# Editing a helical minibinder against an archaeal HAD family hydrolase

The surface that the binder covered on its target, a HAD family hydrolase from Euryarchaeota, had two parts. One was a hydrophobic patch of leucine, valine and isoleucine side chains. Beside it lay a polar stretch of exposed backbone around an aspartate.

Target sequence: MKVEIPNYGEVQIDSVIFDLNGTLGESGRVDEEVKHLLERLADKYTVVVISSDTFGTLEEELGGLPVRIARASNASEKVEIARGYAPYAAVGNGNNDVAMLEGAELTFCVIGKEGATVDALLASDVVVTDVRDAIAMLLDEKKLIATLRG

Starting binder, 91 residues: SAFESERIRALYERVFPRMKKRLEALLEELERVPEDDEARREFVVRILRRMVRRGFSLIRSYRALGGSDDAADSLEDFLDRIEDYLRRRFA

Predicted starting complex, target first:
Amino acid sequence: MKVEIPNYGEVQIDSVIFDLNGTLGESGRVDEEVKHLLERLADKYTVVVISSDTFGTLEEELGGLPVRIARASNASEKVEIARGYAPYAAVGNGNNDVAMLEGAELTFCVIGKEGATVDALLASDVVVTDVRDAIAMLLDEKKLIATLRG
Amino acid sequence: SAFESERIRALYERVFPRMKKRLEALLEELERVPEDDEARREFVVRILRRMVRRGFSLIRSYRALGGSDDAADSLEDFLDRIEDYLRRRFA
């Protein structure tokens, strides 16, 4: 996606990177509606899901989706993976997402059931309480422009 | 729920002074840029503009969640002043 946003500038995004737990899902699980949205997103972007795979469910949960799965257990590993997908948008919620968010062209913080951290909010261009709203903005440039134009 | 909405609003209220502090630091850095270093000045201005837009975005989403105008006023006034300053100097 490449779009000019009034009073914001040009945004170019080739990839979208999600942290899994606290952002896309909970305890290694992703809702079916979110999985369908990820399929639609993958038609437009390279979609990457980053996880430590603490619960061992990563392949079962995401293996059938047109997404790239990357394993990282700390902030340094997350940002290192993310650099390979620049220019990227990033979606996170916690302190271990901040370095990845700071390297992104567009950033979302999700305040879900697990909450979010102050530093993740500070690093984010957009704050949502539902990851579906972040995905909707990435699928519909009119919604993204309306949100960012101010 | 109303309990969850209040927790989320409280999170924003903790972010507002941190945002103001970050903006103050960026303005101070802009003052330190050498007069002949246009590239560094443009870089700092670009970061400052992004942070201003983040500040307005935070306030809008906070108010959409039922947040009080009083809690956001100090940051909003500061953002307005920075935006006016940047428009005058770098338009």

Every structure and binding outcome described here was predicted by computer, and none was measured.

The binder's first helix lay across target I111, V118, L121 and L122, while its second met the region around target D125. Each trial edited the incumbent, the best design so far, and was compared with it. Residues below belong to the binder unless marked as the target's.

## Trial 1: S to R at position 5, R to K at position 18, S to F at position 61

R18 formed a salt bridge with target D119 and rested on target V118 and L122. S61 grazed target V127, and S5 had no lasting contact. Predicted binding was weaker after the edits.

K18 kept the salt bridge but lost target V118, and F61 reached target V127 and T129. L11 slipped off target I111 and A116, and R60 off target G150. The lost packing may have outweighed the gain.

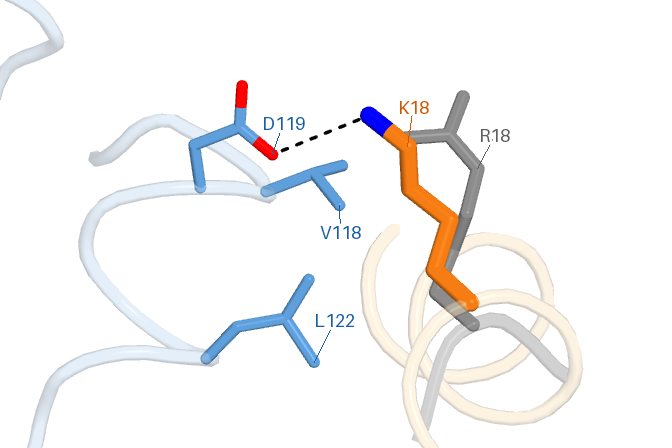
R to K at position 18 near target V118, D119 and L122, with the old side chain gray, the new one orange and target residues blue. In every panel, a dashed line is a polar contact in that particular model; some don't hold up in repeat predictions, and the text doesn't count them.

## Trial 2: E to Q at position 24, S to F at position 61

E24 had no regular partner on the target, and S61 only brushed target V127. The variant scored far below the incumbent.

F61 lay against target I111, V127 and T129, while L11 again lost target I111 and A116. In these surroundings, the added ring may have displaced the first helix.

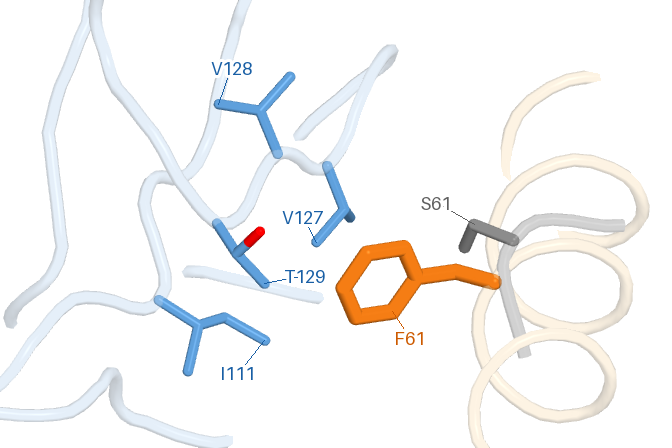
S to F at position 61, with target I111, V127 and T129.

## Trial 3: M to T at position 19, S to F at position 61, A to S at position 71

M19 leaned on target L122, S61 skimmed target V127, and A71 lay outside the interface. Predicted affinity was much lower.

The binder could not be placed reliably, so its new contacts were unknown. Threonine is shorter than methionine and less suited to a helix, which may have contributed.

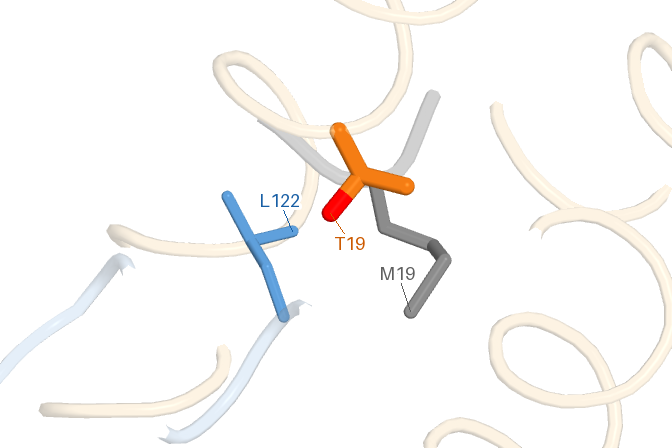
M to T at position 19, with target L122.

## Trial 4: A to E at position 25, E to A at position 28, R to Q at position 54

Of these residues, only R54 engaged the target. It hydrogen-bonded to the backbone of target L122 and A123, lay along target A123, S124 and D125, and formed a salt bridge with that aspartate. The edits were predicted to weaken binding greatly.

Q54 retained only packing against target S124, and R18 lost target L122. Shorter and uncharged, glutamine cannot form arginine's salt bridge, making it the likeliest cause, though it was not tested alone.

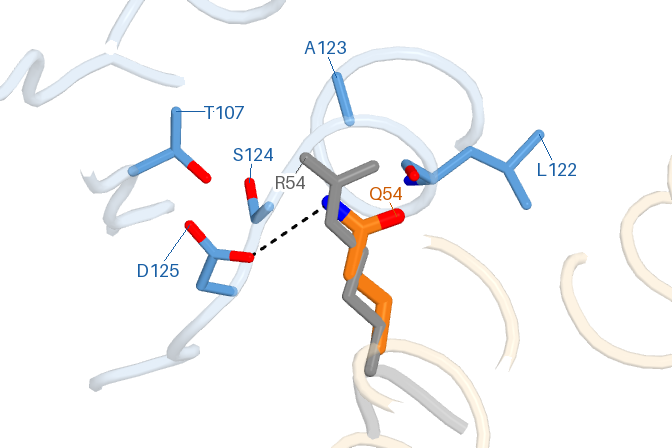
R to Q at position 54, with target L122, A123, S124 and D125.

## Trial 5: E to Q at position 83, R to N at position 87

Both residues sat on the third helix, without persistent target contacts. Predicted binding was far weaker, and no dependable binding arrangement emerged. The contacts did not explain this result.

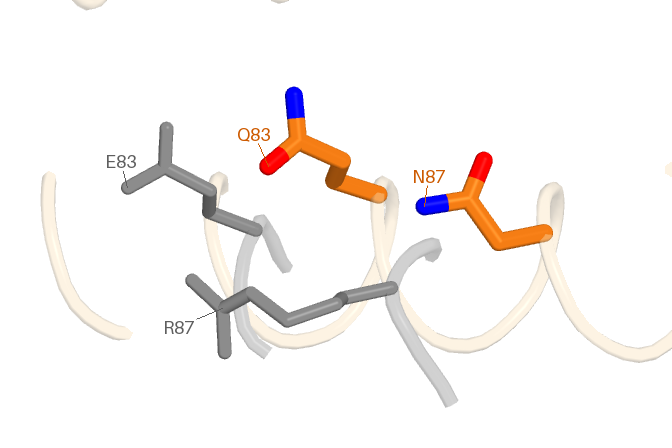
E to Q at position 83 and R to N at position 87, with no target residue near enough to draw.

## Trial 6: L to Y at position 11, Y to M at position 12

L11 nestled among target I111, A116 and L121, and Y12 also touched target I111. The pair was predicted to be very harmful.

The variant's placement was uncertain. A bulky tyrosine with a polar tip may have fitted poorly in leucine's hydrophobic seat, but the two edits could not be separated.

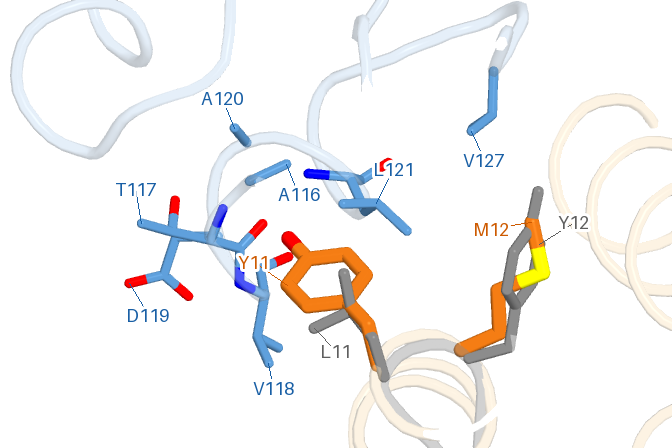
L to Y at position 11 and Y to M at position 12, laid onto the earlier design's pose, near target A116, V118, L121 and V127.

## Trial 7: M to V at position 19, R to L at position 54

M19 covered target L122, while R54 held that residue's backbone and paired with target D125. The design scored far below the incumbent.

No trustworthy complex was obtained. Leucine's side chain offers neither hydrogen bonds nor charge, and valine has less reach than methionine, so both contacts may have suffered.

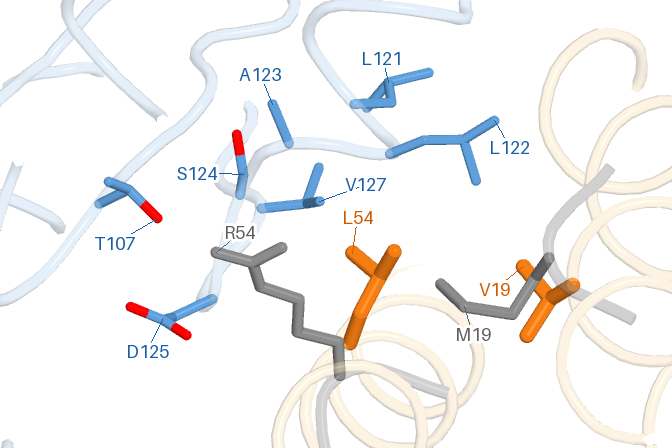
R to L at position 54 and M to V at position 19, with target L122, A123, S124 and D125.

## Trial 8: R to A at position 53, R to Q at position 54

R53 lay against target Y8 and hydrogen-bonded to the backbone of target N7 and Y8. R54 gripped the stretch from target L122 to D125. Replacing both gave much lower predicted affinity.

A53 kept only the packing. Q54 bonded to the backbone of target L121, L122 and S124 but had no salt bridge, and L11 lost target I111. Neutral hydrogen bonds apparently could not replace what the arginines had supplied.

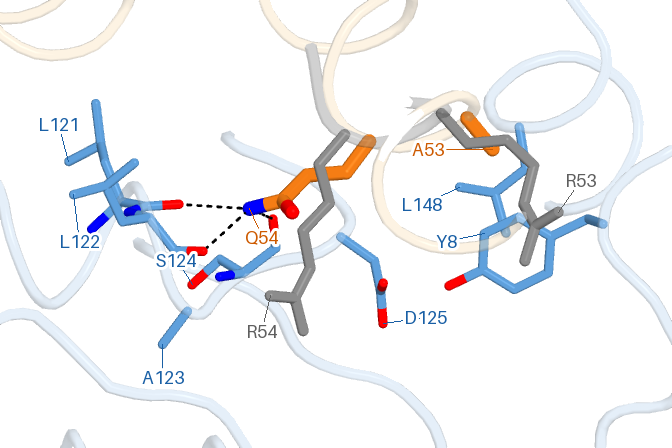
R to Q at position 54 and R to A at position 53, with target Y8, L121, L122, S124 and D125.

## Trial 9: L to F at position 11, R to Q at position 54

L11 touched target I111, A116 and L121, and R54 paired with target D125. Together, the edits were predicted to weaken binding sharply.

The binder found no convincing position. Crowding the hydrophobic patch while removing a salt bridge may have disturbed both parts of the interface.

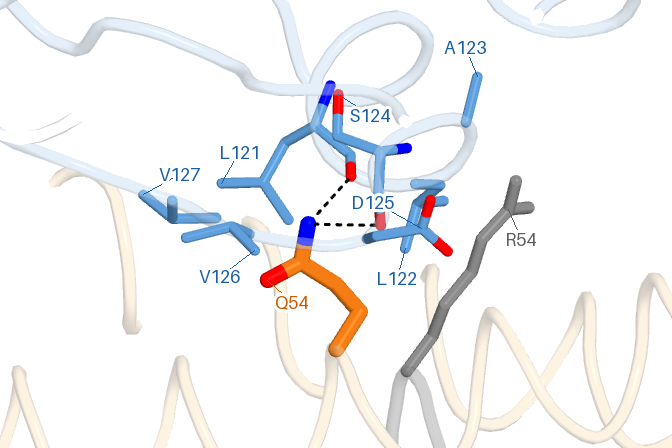
R to Q at position 54, with target L121 through V127.

## Trial 10: R to W at position 14, M to V at position 19, R to L at position 54

R14 rested on target V118, M19 on target L122, and R54 on the stretch ending at target D125. Predicted binding was much weaker.

New contacts could not be assigned with confidence. Tryptophan's large hydrophobic face evidently did not rescue the two edits shared with trial 7.

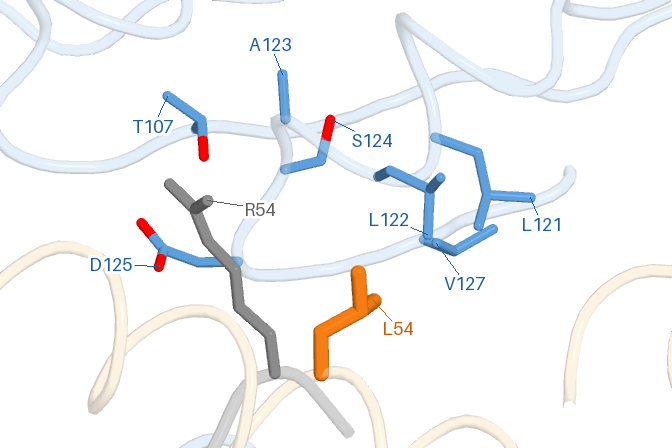
R to L at position 54, with target T107 and L121 through D125.

## Trial 11: I to F at position 8, R to K at position 50, R to Q at position 54

I8 touched target I111. R50 hydrogen-bonded to the backbone of target A104 and E105 and, like R54, formed a salt bridge with target D125. The variant scored far below the incumbent, which was still the starting design.

Its binding geometry was unresolved. Lysine keeps arginine's charge but lacks its broad array of hydrogen-bond donors, which may have compounded the loss of R54.

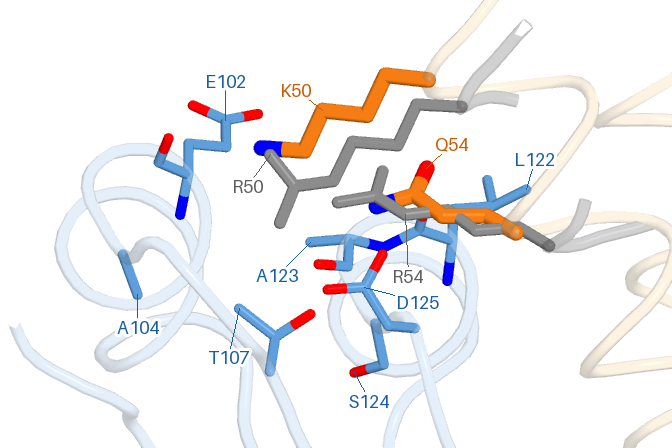
R to Q at position 54 and R to K at position 50, with target A104, L122, A123 and D125.

## Trial 12: Y to F at position 12, R to S at position 53, E to Q at position 83

Y12 touched target I111, R53 bonded to the backbone of target N7 and Y8, and E83 had no stable partner on the target. Predicted affinity was higher, and all three edits passed into a new incumbent.

F12 kept target I111 and added target L121 and V127. S53 gave up the hydrogen bonds but still touched target Y8, and Q83 grazed target N7. Removing tyrosine's hydroxyl plausibly let the ring settle further into the hydrophobic patch, although no variant isolated that edit.

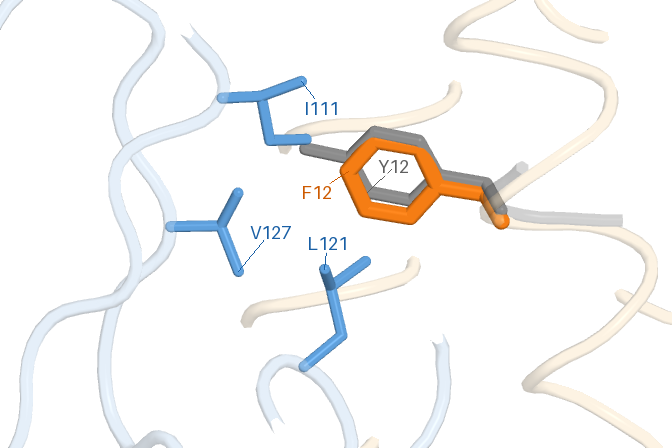
Y to F at position 12, with target I111, L121 and V127.

## Trial 13: I to L at position 8, R to E at position 14

I8 lay against target I111, and R14 against target V118. These edits were predicted to be harmful and were dropped.

Both new residues kept those partners. R50 gained packing against target D125, and S53 a hydrogen bond to the backbone of target L148. However, L11 lost target A116, and F12 lost target L121 and V127. The first helix may have shifted, perhaps through leucine's different shape or repulsion between E14 and target D119.

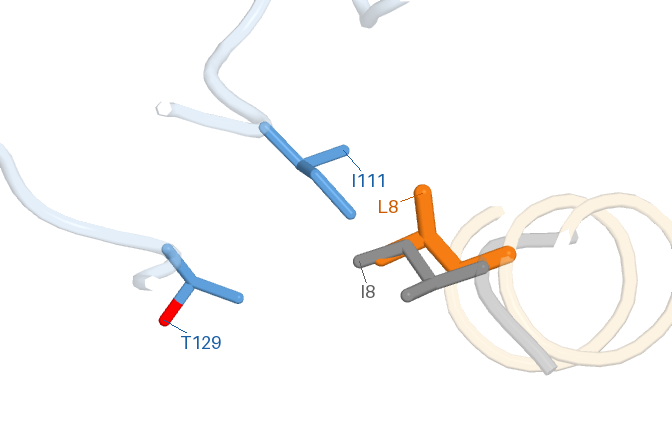
I to L at position 8, with target I111 and T129.

## Trial 14: S to N at position 57, S to F at position 61

S57 hydrogen-bonded to the backbone of target D125, and S61 had scarcely reached target V127. The variant scored above the incumbent and replaced it.

N57 preserved the hydrogen bond, and F61 covered target V127 and T129, though L11 lost target A116. F61 had appeared in three lower-scoring variants, all containing Y12. Perhaps F12 accommodated it better, but N57 or the other differences could also account for the reversal.

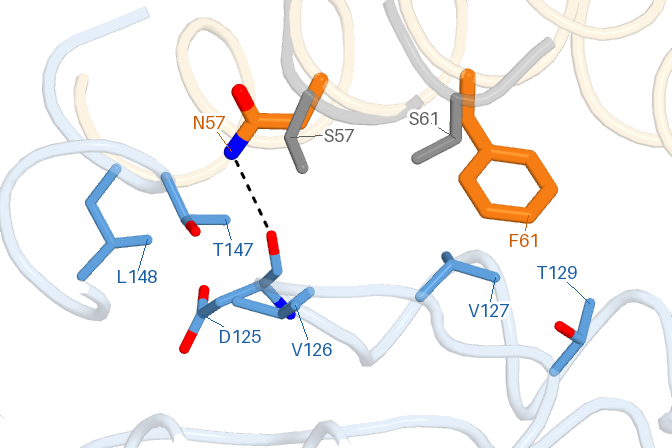
S to N at position 57 and S to F at position 61, with target D125, V127 and T129.

## Trial 15: S to G at position 1, E to K at position 31, R to N at position 87

None of these residues consistently touched the target. The edits were predicted to be harmless, leaving binding about the same, and the incumbent stayed.

The new residues also remained clear of the interface, which probably explained the lack of change.

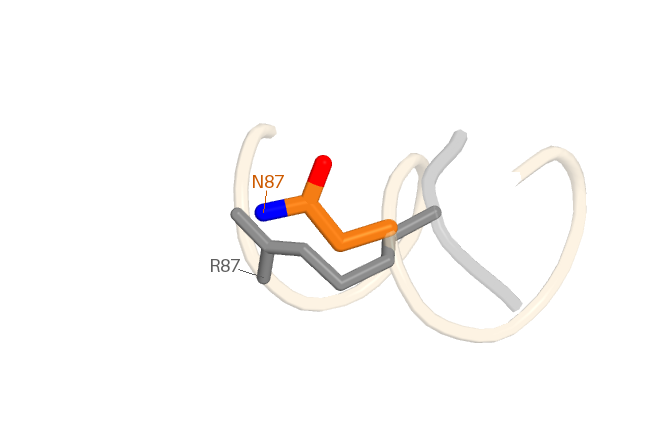
R to N at position 87, with no target residue near enough to draw.

## The resulting design

The best design came from trial 14, with predicted binding far stronger than at the start. It carried Y to F at position 12, R to S at position 53, S to N at position 57, S to F at position 61 and E to Q at position 83, and its interface was modelled with confidence.

Final sequence: SAFESERIRALFERVFPRMKKRLEALLEELERVPEDDEARREFVVRILRRMVSRGFNLIRFYRALGGSDDAADSLEDFLDRIQDYLRRRFA

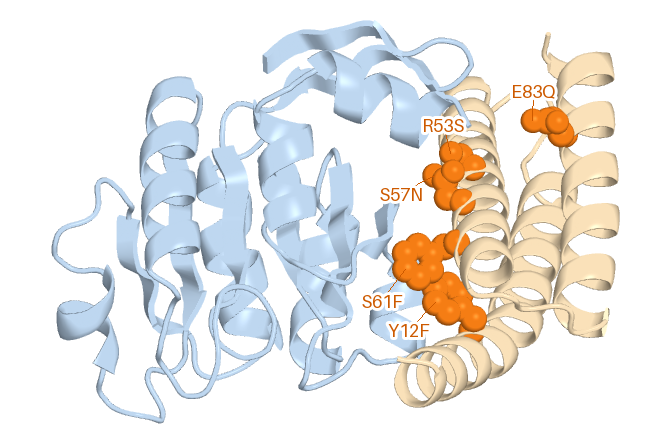
The whole final complex, with the target pale blue, the binder pale orange and side chains that differ from the start as orange spheres.

## What this target wants from a binder

The predictions favored hydrophobic side chains at binder positions 8, 11, 12, 15 and 19, covering target I111, V118, L121 and L122. R14 and R18 bordered this patch, the latter pairing with target D119. Phenylalanines at positions 12 and 61 extended the coverage to target V127 and T129, though F61 featured in a gain only alongside F12 and N57.

On the polar side, they favored arginines at positions 50 and 54, each combining backbone hydrogen bonds with a salt bridge to target D125. A small hydrogen-bonding residue suited position 57, and serine sufficed at position 53.

The clearest thing to avoid was replacing R54, since every such variant scored far below the incumbent, albeit always with other edits. Combinations that put an aromatic ring at position 11, shortened M19, or altered I8 or R14 were also predicted to weaken binding.